# Changing a nanobody at its interface with a tail tube protein

The starting design is a 116-residue nanobody (VHH) modelled against a tail tube protein from Pseudomonadota. All structures and outcomes here are computed predictions, with no binding measurements behind them.

Target sequence: MSSTAYDSYLDDVLAGNITKGDTYYVMLVGSGYTENKGTHTKRSDITSEVSGTGYTAGGQAIVPTFTKDTTNHRVVVTFPQVAWANSTITARKAVYYKRRGGAASADELVCVDDFGADVSTSAGTFTLNATTITINTPA

Starting design: QVQLVESGGGLVQPGGRLRLSCAASGFTSSILLMQWYRQSPGTERELVAAIHSYYDKTDYGDSVKGRFTISRDNAKTTVYLEMNSLKPEDTATYYCSAVDESGQYWGRGTQVTVSS

Modelled complex:
């Protein structure tokens, strides 16, 4: 599993469009979605969202934590583990985004996890492991 | 059924203070985050303050930082917004919000008016 931050995430943070207290969601997508960290900027750019029993379009709410790590000169954004109980779905990637409650074209992207393979459940619990991204302060 | 009930709004002079309260009830899942938003006519709703349930971590909008304080009463599932040094630009309808794993819920709002 690998995690990639979208380039727009840092631009949106600097612009004040994404803040620590905002409402975040995580959605699941299939192998048909290929992320472009440079050009995908909004939830409307995301394709191939998962469908199936136990999954609601748009995903579910998730609350990250933000840790300043002065030893390694970075801020660590940690998204906790979440799960879809009683689900029958197949997913390849998870996309984290800010949810504003309106159109998908208004929802800013944060990062995407690629599981490296399709992961399926059949009337079972789909567990998305915790993930982190780091914002480094270069020398 | 989920309910969020705001109270404590009103009319106050510039430099004054108010305390808003929001009582949450009817949640069947753990509340992950509680927030205060505000909206003036003709503007987009903006986040004022947030409190994280697990860590008591708080976050504030830039325009209110240092003047407003969000806090909670664990025994009553109530969140508060202490508003000090109020300015005319703080005039808005203030909405309480709570987030659990199923989504985001909103109160009906309470009006705060700061008259110059």
């Amino acid at each position: 599993m690998s995690s990639t931050a979208y380039d727009s995430y840092l631009d949106d943070v600097l612009a004040g469009n994404i803040t620590k207290g905002d409402t975040y969601y995580v959605m699941l997508v299939g192998s048909g979605y290929t992320e472009n960290k440079g050009t995908h900027t909004k939830r409307s750019d995301i394709t191939s969202e998962v469908s199936g029993t136990g999954y609601t379009a748009g995903g579910q709410a998730i609350v990250p934590t933000f840790t300043k790590d002065t030893t390694n000169h970075r801020v660590v954004v940690t998204f906790p583990q979440v799960a879809w109980a009683n689900s029958t779905i197949t997913a390849r990637k998870a996309v984290y985004y800010k949810r504003r409650g309106g159109a998908a074209s208004a929802d800013e992207l944060v990062c995407v996890d690629d599981f490296g393979a399709d992961v399926s459940t059949s009337a079972g619990t789909f567990t998305l492991n915790a993930t982190t991204i780091t914002i480094n302060t270069p020398a | 059924q989920v309910q969020l009930v705001e109270s404590g709004g009103g009319l106050v002079q510039p430099g004054g203070r108010l305390r808003l309260s929001c009582a949450a009830s009817g949640f069947t899942s753990s509340i992950l985050l509680m927030q205060w938003y505000r909206q003036s006519p003709g503007t987009e709703r903006e986040l004022v303050a947030a409190i994280h349930s697990y860590y008591d971590k708080t976050d504030y909008g830039d325009s209110v930082k240092g003047r407003f304080t969000i806090s909670r009463d664990n025994a009553k599932t109530t969140v508060y917004l202490e508003m000090n040094s109020l300015k005319p630009e703080d005039t808005a309808t203030y909405y309480c919000s709570a987030v659990d794993e199923s989504g985001q819920y909103w109160g009906r709002g309470t009006q705060v008016t700061v008259s110059s």

Numbering runs sequentially along each chain, without an antibody scheme. The nanobody sits mainly on target loops. Its Gln35 hydrogen-bonds to the target's Gly21 backbone and to Thr23, which also takes a hydrogen bond from binder Gln104. Binder Leu47, Ala50 and Asp59 gather around Gly21, while binder Lys57 lies near the like-charged target Lys20. On a second stretch of the target, binder Leu32 and His52 rest against Val63, and binder Tyr55 against Thr65.

Each round changes binder residues in the working design, the best so far, and is compared with it. Contact partners belong to the target.

## Round 1

Leu32 to Gly in CDR1 and His52 to Lys in CDR2 replace the side chains resting on Val63. The predicted effect is strongly negative, and the starting design stays.

The model cannot place this variant reliably. Removing a leucine and bringing in a charge probably leaves hydrophobic Val63 poorly covered.

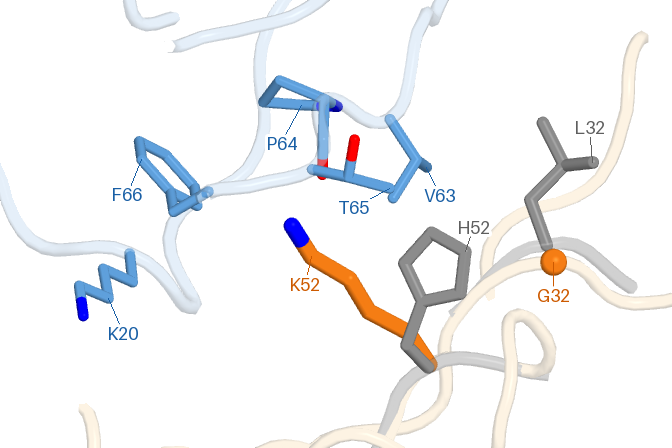
Leu32 to Gly and His52 to Lys, overlaid on the earlier pose near Lys20, Val63 and Pro64, with old side chains gray, new ones orange and target residues blue. In every panel, a dashed line is a polar contact in that particular model; a bond that most other predictions lack is treated as absent in the text.

## Round 2

In CDR3, Val99 to Gln accompanies Gly103 to Asp. The valine grazes Thr23 and Ala61, and the glycine grazes Tyr25. The pair has a strongly negative predicted effect and is dropped.

No dependable pose emerges. Such light contacts explain little, though the loop's shape may depend on these residues.

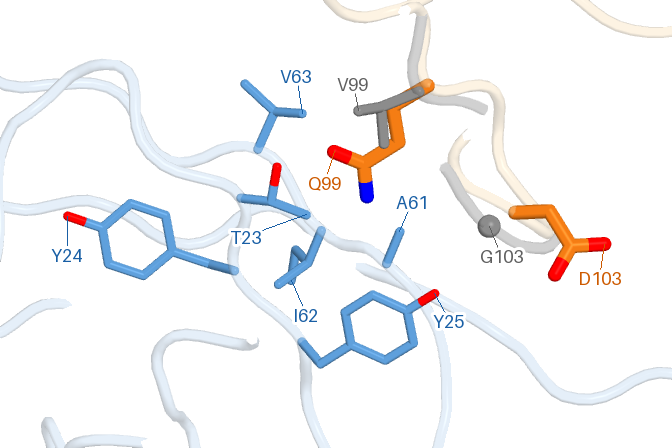
Val99 to Gln and Gly103 to Asp, overlaid on the earlier pose near Thr23, Tyr25 and Ala61.

## Round 3

Tyr55 to Gly removes a CDR2 ring lying against Thr65, and Glu101 to Thr shortens a CDR3 side chain that brushes Gln60 and Ala61. The predicted effect is positive, so both enter the working design.

Gly55 has no consistent partner, and Thr101 brushes the same residues as before. The contacts do not explain the gain, but the ring appears dispensable.

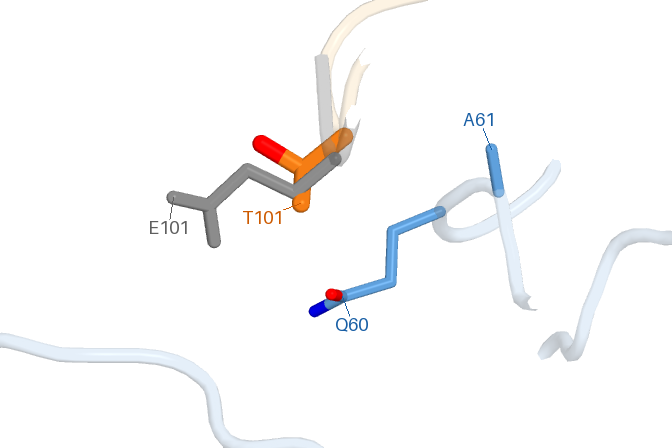
Glu101 to Thr beside Gln60 and Ala61.

## Round 4

Thr101 to Leu and Ser102 to Phe alter residues at the edge of Gln60 and Ala61, and of Tyr25, respectively. Together their predicted effect is strongly negative, and neither is kept.

Both new side chains remain marginal to the interface. They may add exposed hydrophobic bulk without burying anything in return.

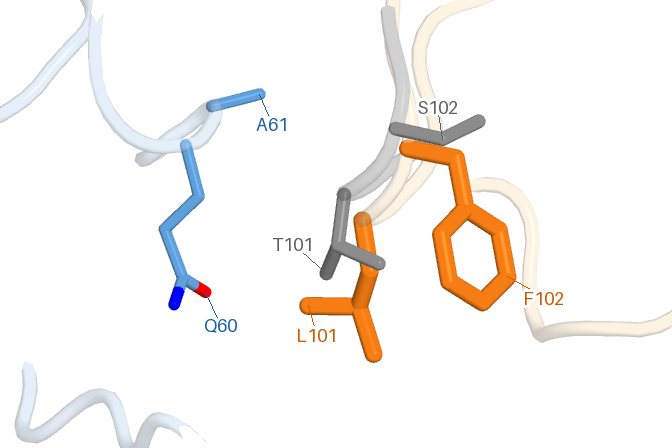
Thr101 to Leu and Ser102 to Phe, with Gln60 and Ala61.

## Round 5

Leu32 to Ile comes with Asp59 to Tyr in CDR2. The leucine now only skims Ala61 and Val63, while the aspartate lies against Lys20 and Gly21. Here the predicted effect is positive, and both changes carry forward.

Ile32 settles against Ala61, Ile62 and Val63, suggesting that its branched shape fits this hydrophobic stretch. Tyr59 keeps the aspartate's partners, and its ring may suit the lysine's hydrocarbon stem and the open face of the glycine. Either change could supply the gain.

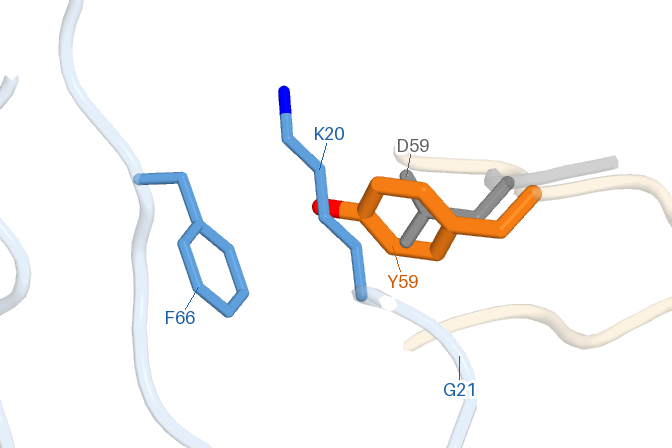
Asp59 to Tyr beside Lys20, Gly21 and Phe66.

## Round 6

Leu33 to Ile reshapes a CDR1 residue in light contact with Gly21, Asp22, Thr23 and Val63. Tyr59 to Gly takes the ring off Lys20 and Gly21. A strongly negative predicted effect rules out the pair.

The variant has no trustworthy placement. Uncovering the Lys20 loop is a plausible cause, though Ile33 may contribute.

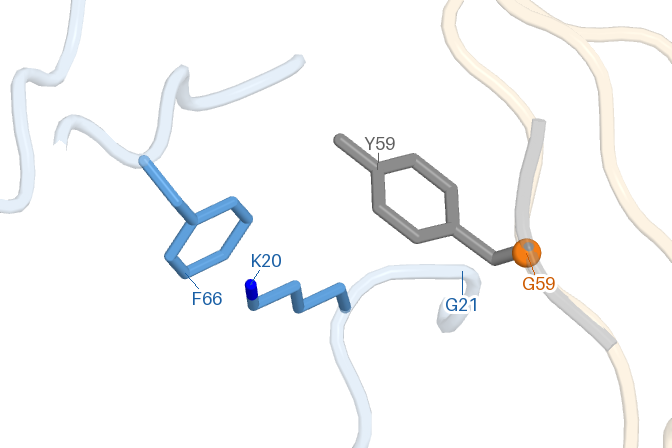
Tyr59 to Gly, overlaid on the earlier pose near Lys20, Gly21 and Phe66.

## Round 7

Ile32 to Val trims the side chain spanning Ala61, Ile62 and Val63, and Ser102 to Asn changes a residue just touching Tyr25. The predicted effect is negative, so the working design stands.

Val32 holds only Val63, while Asn102 stays peripheral. The isoleucine's extra carbon probably helps it cover the whole stretch.

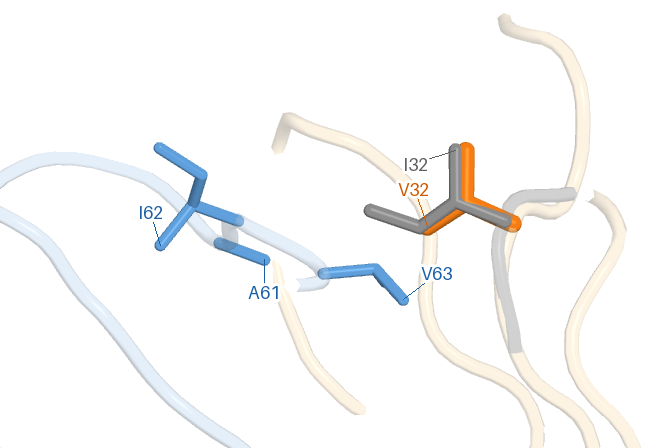
Ile32 to Val beside Ala61, Ile62 and Val63.

## Round 8

Leu33 to Met is paired with Gly103 to Ile. The leucine skims Gly21 through Thr23 and Val63, and the glycine skims Tyr25. Their predicted effect is strongly negative, and both are discarded.

The light contacts persist, and binder Tyr59 even gains Thr19. The cost may lie within the nanobody, perhaps in lost backbone freedom at position 103.

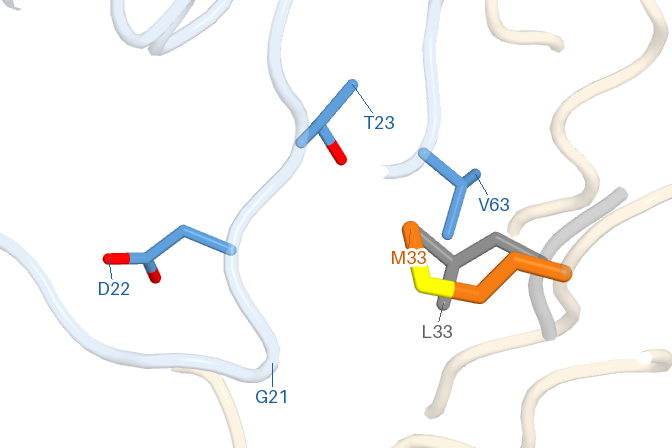
Leu33 to Met among Gly21, Asp22, Thr23 and Val63.

## Round 9

Tyr59 to Asp and Thr101 to Glu restore two starting residues. The tyrosine covers Lys20 and Gly21, and in the working design Thr101 now forms a backbone-to-backbone hydrogen bond with Ala61. The predicted effect is strongly negative, so neither reversion stays.

The model finds no convincing pose. The starting design accommodated both acids, so their cost seems to depend on the other changes since made.

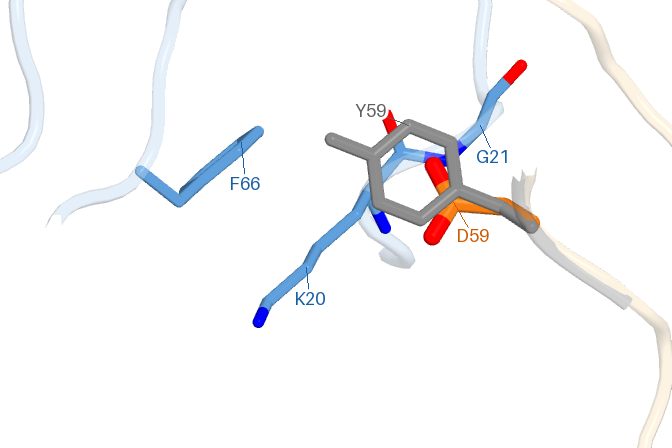
Tyr59 to Asp, overlaid on the earlier pose near Lys20, Gly21 and Phe66.

## Round 10

Tyr59 to Trp enlarges the ring on Lys20 and Gly21, while Thr101 to Asp alters the residue bonded to Ala61. This pair is set aside after a strongly negative predicted effect.

Trp59 adds Thr19 to its partners, but Asp101 loses the backbone bond and only grazes Gln60 and Ala61. That loss may outweigh the wider coverage.

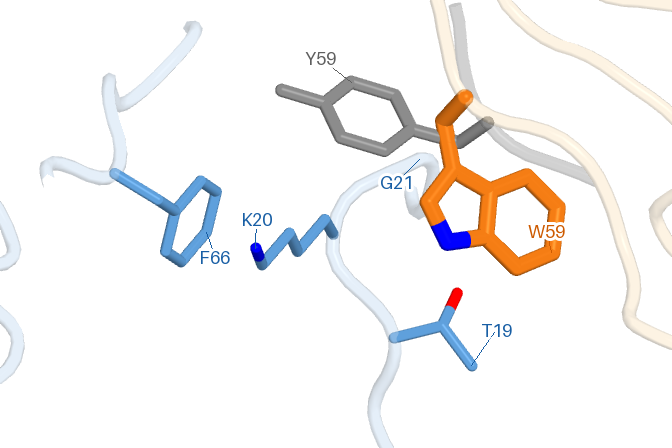
Tyr59 to Trp beside Thr19, Lys20, Gly21 and Phe66.

## Round 11

Tyr59 to Gln replaces the ring on Lys20 and Gly21, and Asp100 to Leu replaces a CDR3 acid brushing Ala61. The predicted effect is strongly negative, leaving the working design unchanged.

Gln59 keeps both partners and Leu100 stays marginal, but binder Leu47 loses contact with Asp22. A flexible amide may seat this loop less well than a tyrosine ring.

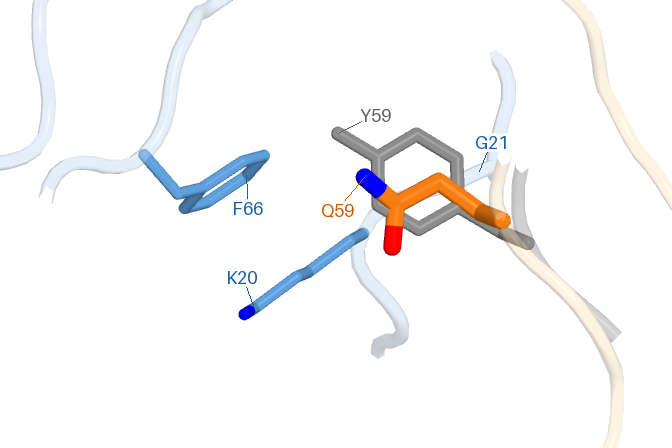
Tyr59 to Gln beside Lys20, Gly21 and Phe66.

## Round 12

His52 to Asn shrinks a side chain resting on Val63, and Asp100 to Met changes the acid at the fringe of Ala61. With a positive predicted effect, both join the working design.

Asn52 only grazes Val63, and Met100 only grazes Ala61, so these contacts offer no explanation. Relief of crowding or removal of a charge is possible.

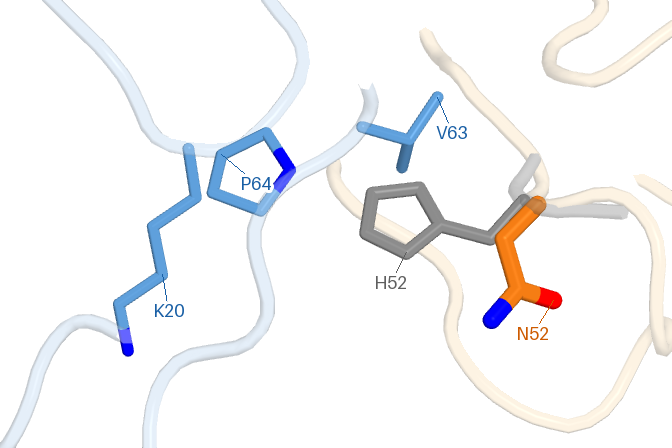
His52 to Asn near Lys20, Val63 and Pro64.

## Round 13

Ile32 to Leu and Thr101 to Glu return starting residues to the positions covering Ala61 through Val63 and bonding to Ala61. The predicted effect is strongly negative, and the reversions are dropped.

The nanobody shifts on the target. Leu32 holds only Val63, and Glu101 lacks the backbone bond. Both original contacts converge on Ala61, so they may jointly anchor this side.

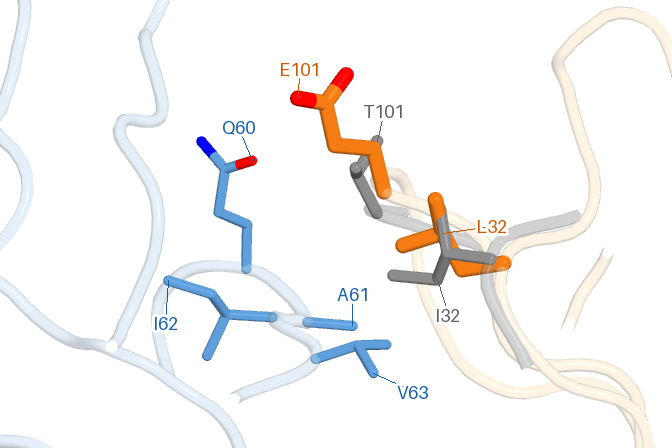
Ile32 to Leu and Thr101 to Glu along Gln60, Ala61, Ile62 and Val63.

## Round 14

Ser102 to Thr and Gly103 to Tyr enlarge the CDR3 residues that brush Tyr25. Neither carries forward, as the predicted effect is strongly negative.

Thr102 reaches Thr56, Tyr103 makes a backbone hydrogen bond with Tyr25, and binder Tyr59 gains Thr19. However, binder Ile32 loses Ile62. The peripheral gains may come at the expense of the central fit.

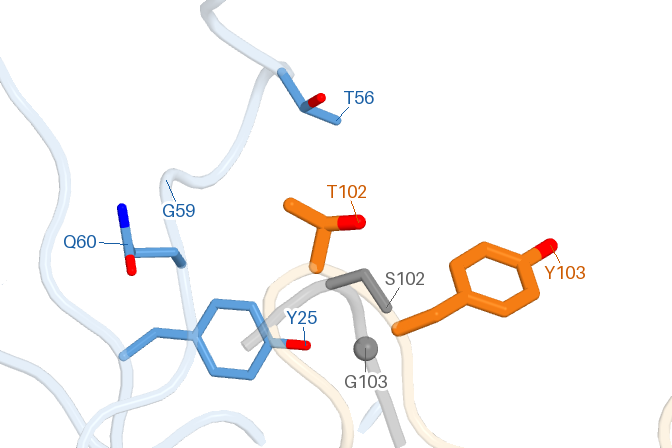
Ser102 to Thr and Gly103 to Tyr near Tyr25, Thr56, Gly59 and Gln60.

## Round 15

Asn52 to Trp enlarges a residue skimming Val63, and Thr101 to Val swaps a hydroxyl for a methyl on the residue bonded to Ala61. The predicted effect is strongly negative, and the pair is dropped.

No reliable pose results. Tryptophan may crowd the interface, or the threonine hydroxyl may help shape CDR3.

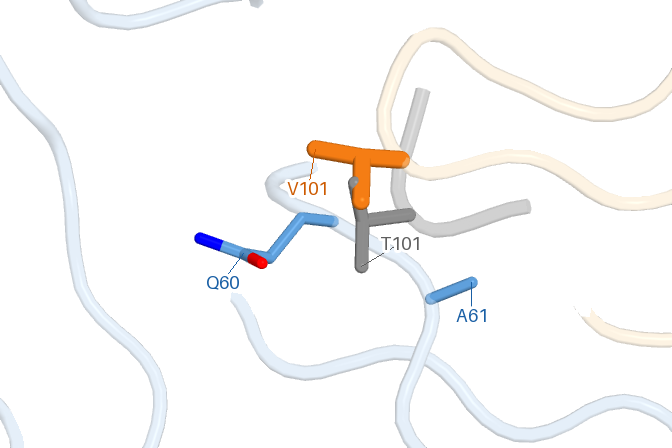
Thr101 to Val, overlaid on the earlier pose near Gln60 and Ala61.

## Round 16

Ile32 to Ala cuts back the side chain across Ala61 through Val63, while Leu33 to Tyr enlarges its neighbour, now resting on Val63. These changes have a strongly negative predicted effect and are not kept.

Tyr33 lies against Gly21 and Val63 and hydrogen-bonds to the Gly21 backbone. Yet Ala32 has no stable partner, and binder Thr101 loses its bond to Ala61. Again, a gain elsewhere seems unable to replace the hold on this stretch.

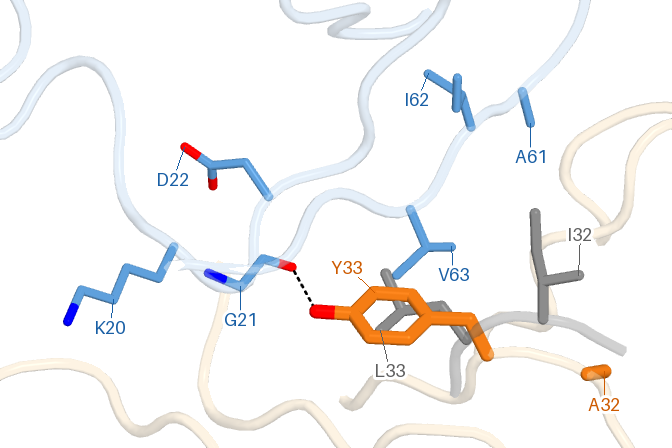
Ile32 to Ala and Leu33 to Tyr, with Lys20 through Asp22 and Ala61 through Val63.

## The final design

The best design comes from round 12 and carries Ile32, Asn52, Gly55, Tyr59, Met100 and Thr101. Its interface is confidently modelled, and the combined predicted effect relative to the start is strongly positive.

Final sequence: QVQLVESGGGLVQPGGRLRLSCAASGFTSSIILMQWYRQSPGTERELVAAINSYGDKTYYGDSVKGRFTISRDNAKTTVYLEMNSLKPEDTATYYCSAVMTSGQYWGRGTQVTVSS

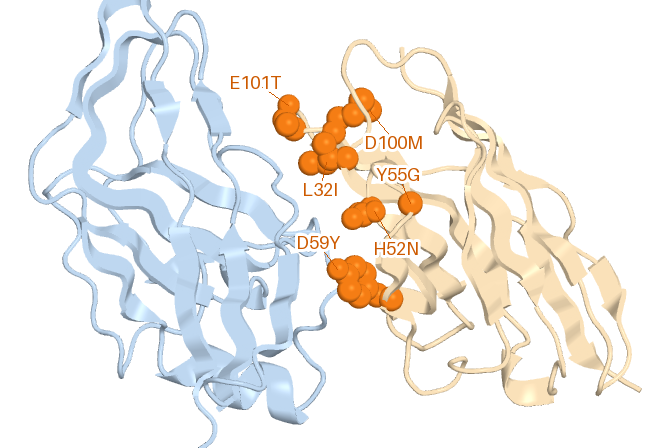
The final complex, with the target pale blue, the binder pale orange and side chains differing from the start as orange spheres.

## What this target wants

The predictions favor a binder that holds two target loops together. On Ala61 through Val63, they favor isoleucine at binder position 32, supported by Leu33, and threonine at 101 with its backbone bonded to Ala61. On Lys20 through Thr23, they favor tyrosine at 59, which also reaches target Phe66 in the final design. Binder Leu47, Ala50 and Val99 add hydrophobic contact there, while Gln35 and Gln104 supply hydrogen bonds. Of those five, only Val99 was varied.

The predictions argue against shortening position 32, replacing Tyr59 or Thr101, adding bulk at 52, 102 or 103, and gaining peripheral contacts while loosening the central ones. Because every round paired two changes, these single-position preferences remain inferences.